Biochemist: The target is a DUF6898 domain-containing protein from Alphaproteobacteria, possibly a single domain of it: MKEVILEFIVHGSYVKVSAVDPVSGTEVSIVGDRKAEQSYLESVATKKLAMVLKKNAQVRGHGFSSDSC

The starting minibinder has 85 residues: DVDLSREELTIVVEAREPDDEASARFLERMARVLSRRMGRRARVEFTSGPPPRVEFIARNDPEGRELLAVLRIIARRRNFELEVR

Where do they meet?

Structural biologist: Two binder helices cover the target's strand residues Ile5 and Val20 and its Pro22 to Ser24 loop, with target Glu3, Glu7 and Glu27 nearby. None of these binders has been made or assayed; all structures and outcomes are predictions.

Biochemist: Binder Ala42, in a loop, has no steady target contact. If A42I were made, would binding suffer?

Structural biologist: Yes, predicted binding suffers badly. The mutant has no reliable docking position, which the contacts don't explain.

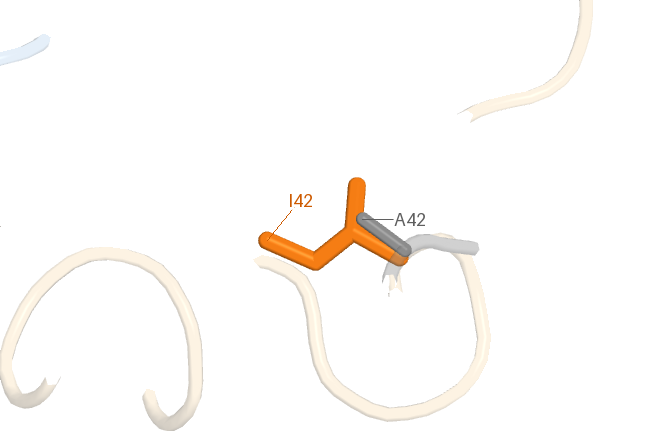
A42I overlaid on the parent pose, with no target residue in range; close-ups show old side chains gray, new ones orange and target residues blue. Here and below, any dashes link polar atoms that lie close in one sampled model; some don't hold up in repeat predictions, and the text doesn't count them.

Biochemist: Arg77, on the binder's second helix, grazes target Gly25 and Glu27. What does R77H do?

Structural biologist: It sharply weakens predicted binding, leaving the placement uncertain. A long, positive side chain may matter near acidic Glu27.

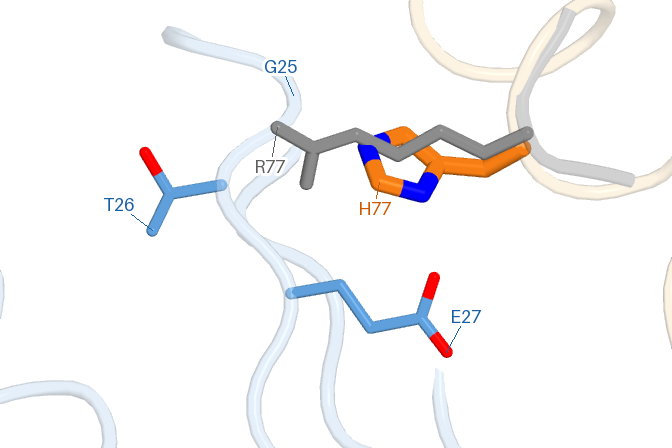
R77H overlaid on the parent pose, beside target Gly25, Thr26 and Glu27.

Biochemist: Arg37, on the binder's first helix, rests against target Val23. Would R37Y tighten or loosen the grip?

Structural biologist: Loosen it greatly, in the prediction. No convincing complex emerges; perhaps a rigid ring cannot follow the target loop as flexible arginine does.

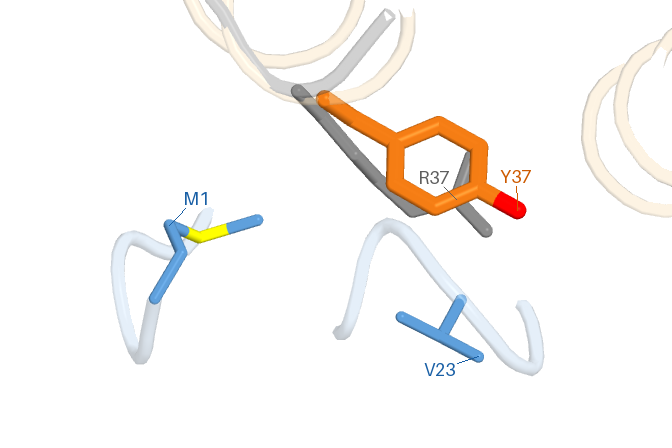
R37Y overlaid on the parent pose, beside target Met1 and Val23.

Biochemist: Glu66, on the binder's second helix, makes no lasting contact. True or false: E66H changes binding very little.

Structural biologist: False; predicted binding improves. His66 hydrogen-bonds to the backbone of target Val23, probably anchoring that loop. E66H joins the parent sequence, the best design so far.

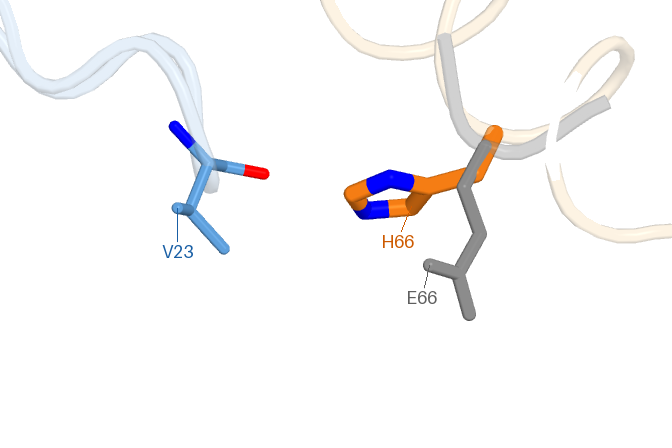
E66H beside target Val23.

Biochemist: Val33, on the binder's first helix, nestles against target Glu3, Val4, Ile5 and Pro22. Would binding suffer with V33A?

Structural biologist: Yes, a large loss is predicted. Alanine retains only Glu3, and binder Arg37 loses its contact with target Pro22. Valine's branches seem to fill space that a lone methyl cannot.

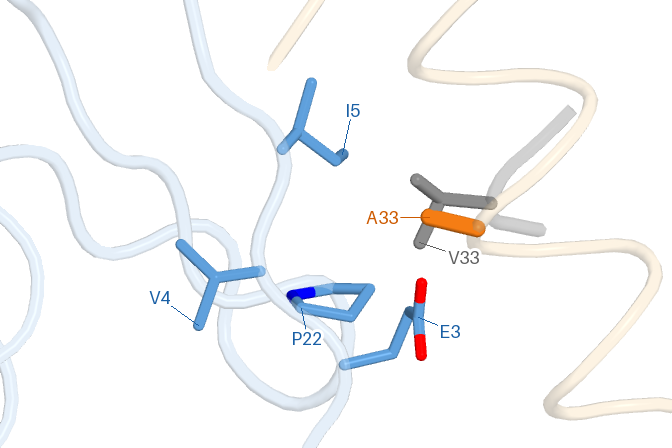
V33A beside target Glu3, Val4, Ile5 and Pro22.

Biochemist: On that helix, Arg25 brushes target Phe8, Leu34 meets target Pro22, and Val33 sits as before. What does R25E+V33A+L34V do?

Structural biologist: It greatly weakens computed binding, and the mutant finds no dependable position. V33A could suffice, given its effect alone; the other replacements aren't isolated.

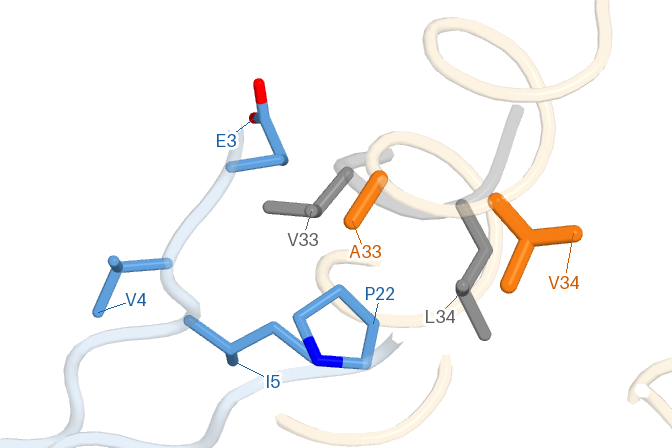
V33A and L34V beside target Glu3, Val4, Ile5 and Pro22.

Biochemist: Binder Ala22, on the first helix, skims target Glu7 and Ile9. On the second, Val70 meets target Ser24, and Ile74 covers target Val20 and Gly25. Would A22S+V70T+I74V tighten or loosen the grip?

Structural biologist: The modelled grip loosens drastically, with no clear docking. Added hydroxyls and a shorter side chain may erode nonpolar packing, though no single replacement can be blamed.

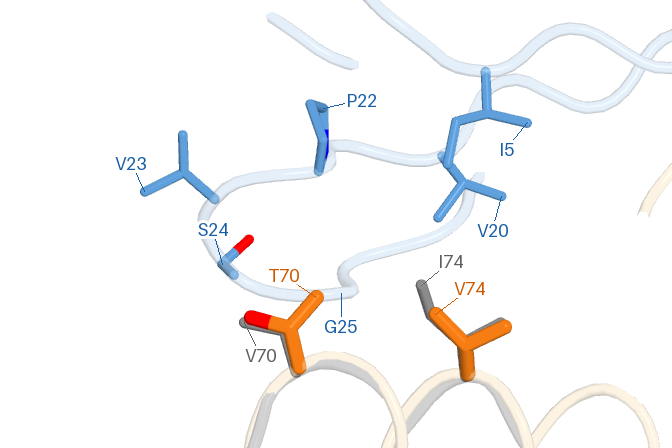
V70T and I74V overlaid on the parent pose, near target Val20, Ser24 and Gly25.

Biochemist: Binder Ala22 still skims those residues, while loop Arg40 and strand Glu83 lack steady target contacts. True or false: A22V+R40P+E83R changes little.

Structural biologist: False; computed binding improves. Val22 packs against target Ile9, plausibly extending the hydrophobic interface. Pro40 and Arg83 make no lasting contact but could help indirectly. All three enter the parent sequence.

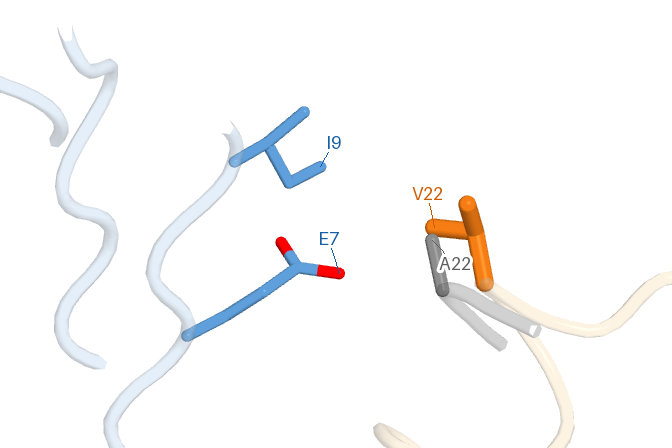
A22V beside target Glu7 and Ile9.

Biochemist: Binder Ala24, on the first helix, has no steady contact; Leu34 meets target Pro22, and second-helix Ile73 covers target Gly25. Would binding suffer with A24S+L34V+I73L?

Structural biologist: Yes, predicted binding falls steeply. Ser24 and Leu73 hold no contact, Val34 only grazes Pro22, and binder Ile74 loses Gly25, although binder Val70 gains Pro22. Glycine has no side chain, so covering it may demand a precise shape, but these effects aren't separable.

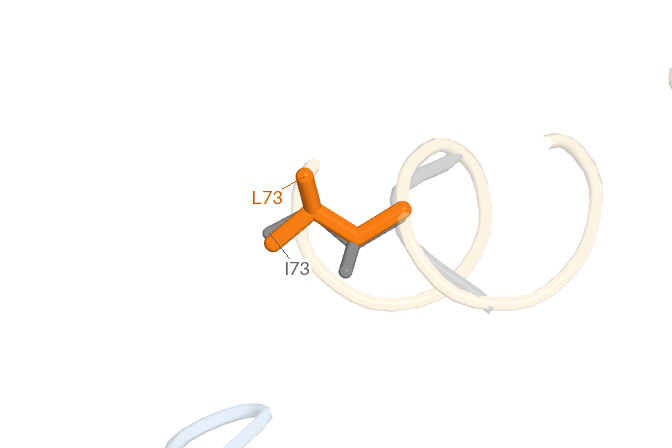
I73L with the parent binder overlaid on the new pose and no target residue in range.

Biochemist: Binder Arg25 brushes target Phe8, and Arg29 brushes target Ile5 and Leu6. Binder Arg77 now lies against target Glu27, forming a salt bridge. What does R25W+R29E+R77N do?

Structural biologist: It weakens modelled binding severely. Trp25 finds no steady partner, Glu29 keeps the same light contacts, and Asn77 merely skims target Gly25 and Glu27. Binder Arg32 gains a salt bridge to target Glu3, but removing three positive charges near an acidic site probably costs more.

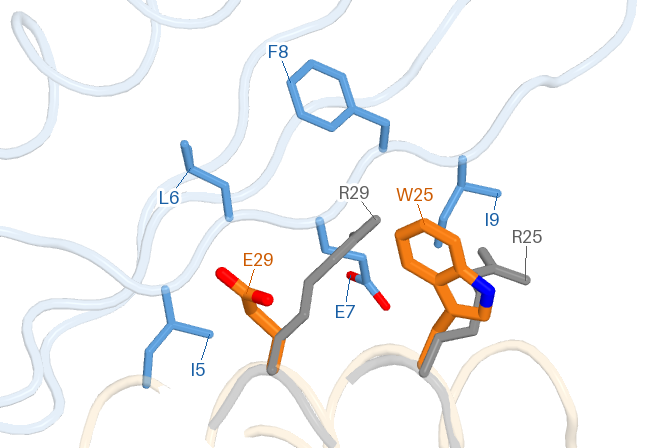
R29E and R25W beside target Ile5 through Ile9.

Biochemist: Binder Arg37 currently spans target Pro22 and Val23. Would R37L tighten or loosen the grip?

Structural biologist: Loosen it, by prediction. Leucine keeps Pro22 but loses Val23. Together with the tyrosine mutant, that suggests arginine's reach and flexibility matter.

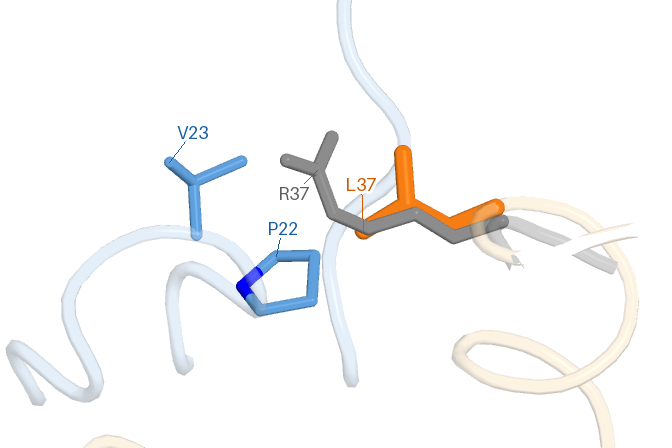
R37L beside target Pro22 and Val23.

Biochemist: Ile57, in the binder's third strand, has no stable target contact. True or false: I57T changes binding very little.

Structural biologist: False; predicted binding deteriorates dramatically, with no trustworthy arrangement. Target contacts don't explain it; polar threonine might unsettle the binder's own fold.

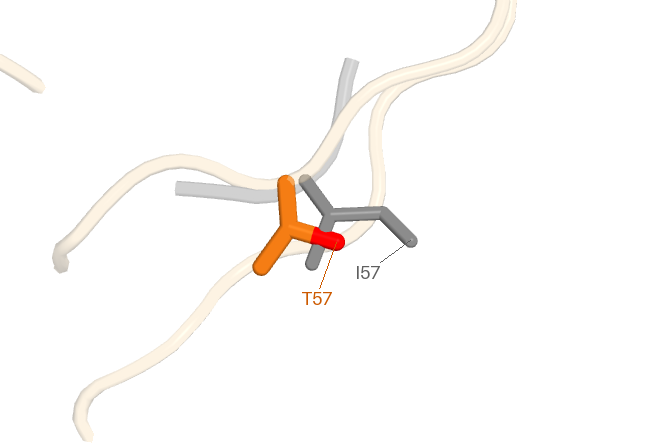
I57T overlaid on the parent pose, with no target residue in range.

Biochemist: Phe26, on the binder's first helix, lies across target Ile5, Glu7 and Val20. Binder Ile73 and Ile74 cover target Gly25, with Ile74 also reaching Val20. Would binding suffer with F26L+I73L+I74V?

Structural biologist: Yes, heavily, in the calculation, and the docking is unresolved. Losing the broad ring and reshaping both isoleucines may leave the hydrophobic patch poorly covered; their individual shares are unknown.

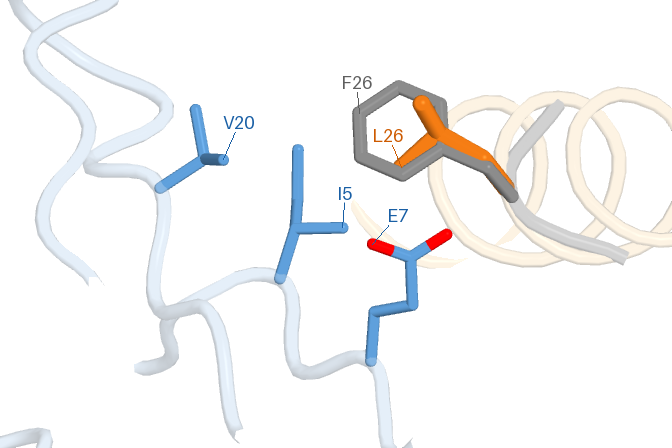
F26L overlaid on the parent pose, beside target Ile5, Glu7 and Val20.

Biochemist: Binder Val22 meets target Ile9, and Val33 sits against target Glu3 through Ile5 and Pro22. Second-helix Arg78 forms salt bridges with target Glu7 and Glu27. What does V22I+V33M+R78Y do?

Structural biologist: It greatly weakens predicted binding, giving no credible placement. Tyrosine cannot replace those salt bridges, and the larger residues at 22 and 33 may crowd the interface. Any of them could contribute.

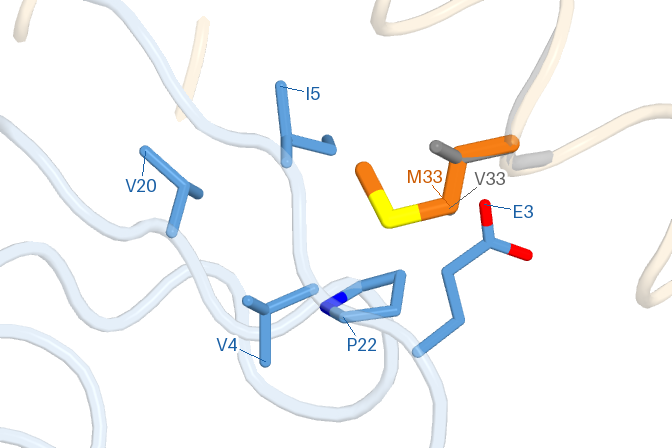
V33M overlaid on the parent pose, beside target Glu3, Val4, Ile5, Val20 and Pro22.

Biochemist: Binder Asp20, in a loop, has no persistent target contact. Would D20T tighten or loosen the grip?

Structural biologist: It is expected to loosen. Thr20 makes no steady contact either, while binder Ile74 loses target Gly25. The contacts don't explain that distant effect.

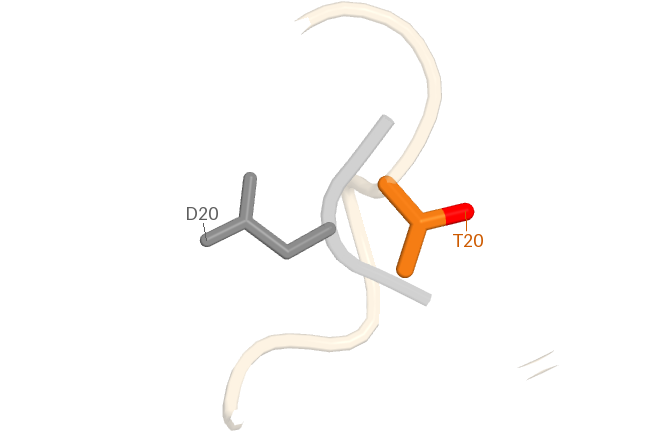
D20T, with no target residue in range.

Biochemist: Binder Arg29 grazes target Ile5 and Leu6, Arg37 spans target Pro22 and Val23, and Val70 meets target Ser24. True or false: R29Y+R37Y+V70M changes little.

Structural biologist: False; computed binding deteriorates sharply, without a well-defined complex. R37Y alone is damaging in the starting sequence, so it may suffice here.

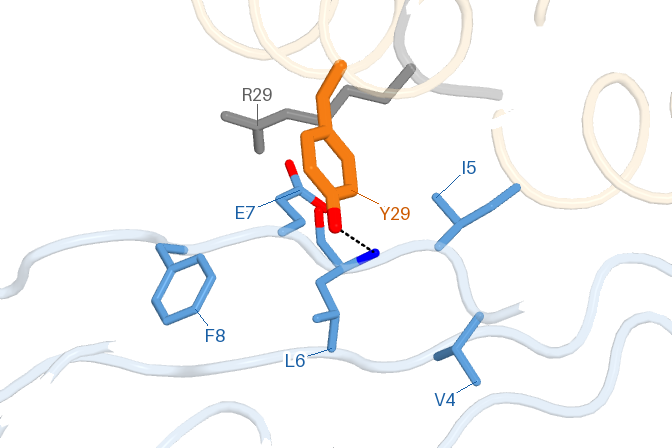
R29Y beside target Val4 through Phe8.

Biochemist: In the present parent sequence, Val33 still contacts target Glu3, Val4, Ile5 and Pro22. If V33A were made here, would binding suffer?

Structural biologist: Yes, the predicted loss is again large. Alanine keeps Glu3 and Ile5 but misses Val4 and Pro22, apparently too small to span this patch.

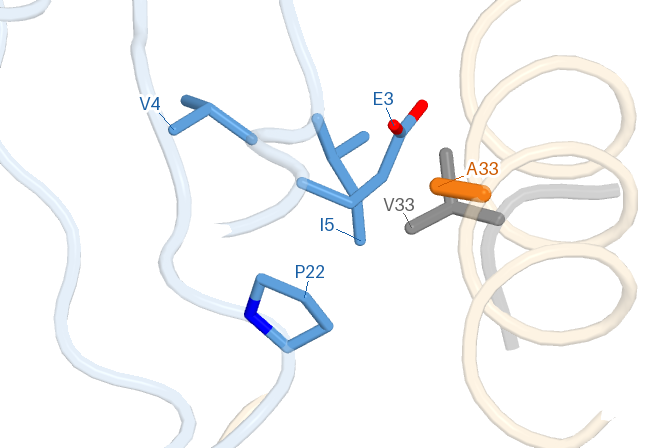
V33A beside target Glu3, Val4, Ile5 and Pro22.

Biochemist: Which design is best overall?

Structural biologist: A22V+R40P+E66H+E83R, which has a confidently modelled interface and is predicted to bind far better than the start: DVDLSREELTIVVEAREPDDEVSARFLERMARVLSRRMGPRARVEFTSGPPPRVEFIARNDPEGRHLLAVLRIIARRRNFELRVR

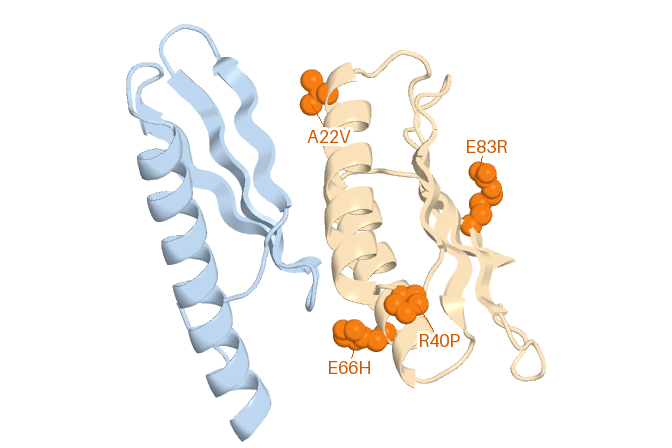
The final complex, with the target pale blue, the binder pale orange and side chains differing from the start as orange spheres.

Biochemist: What does this target want from a binder?

Structural biologist: The predictions favor closely fitted nonpolar side chains: binder Phe26, Met30, Val33 and Leu34 over target Ile5, Val20 and Pro22; binder Val70, Ile73 and Ile74 around target Ser24 and Gly25; and probably binder Val22 against target Ile9. Among these, only Val33 is supported by isolated replacements.

Around that patch, they favor binder Arg36, Arg77 and Arg78 facing the target's glutamates, Arg37 reaching along the target loop, and His66 hydrogen-bonding to the backbone of target Val23. They disfavor shrinking binder Val33, swapping Arg37 for leucine or tyrosine, and stripping positive charge near the glutamates. Positions without target contacts also need care, since A42I, I57T and D20T each weaken predicted binding.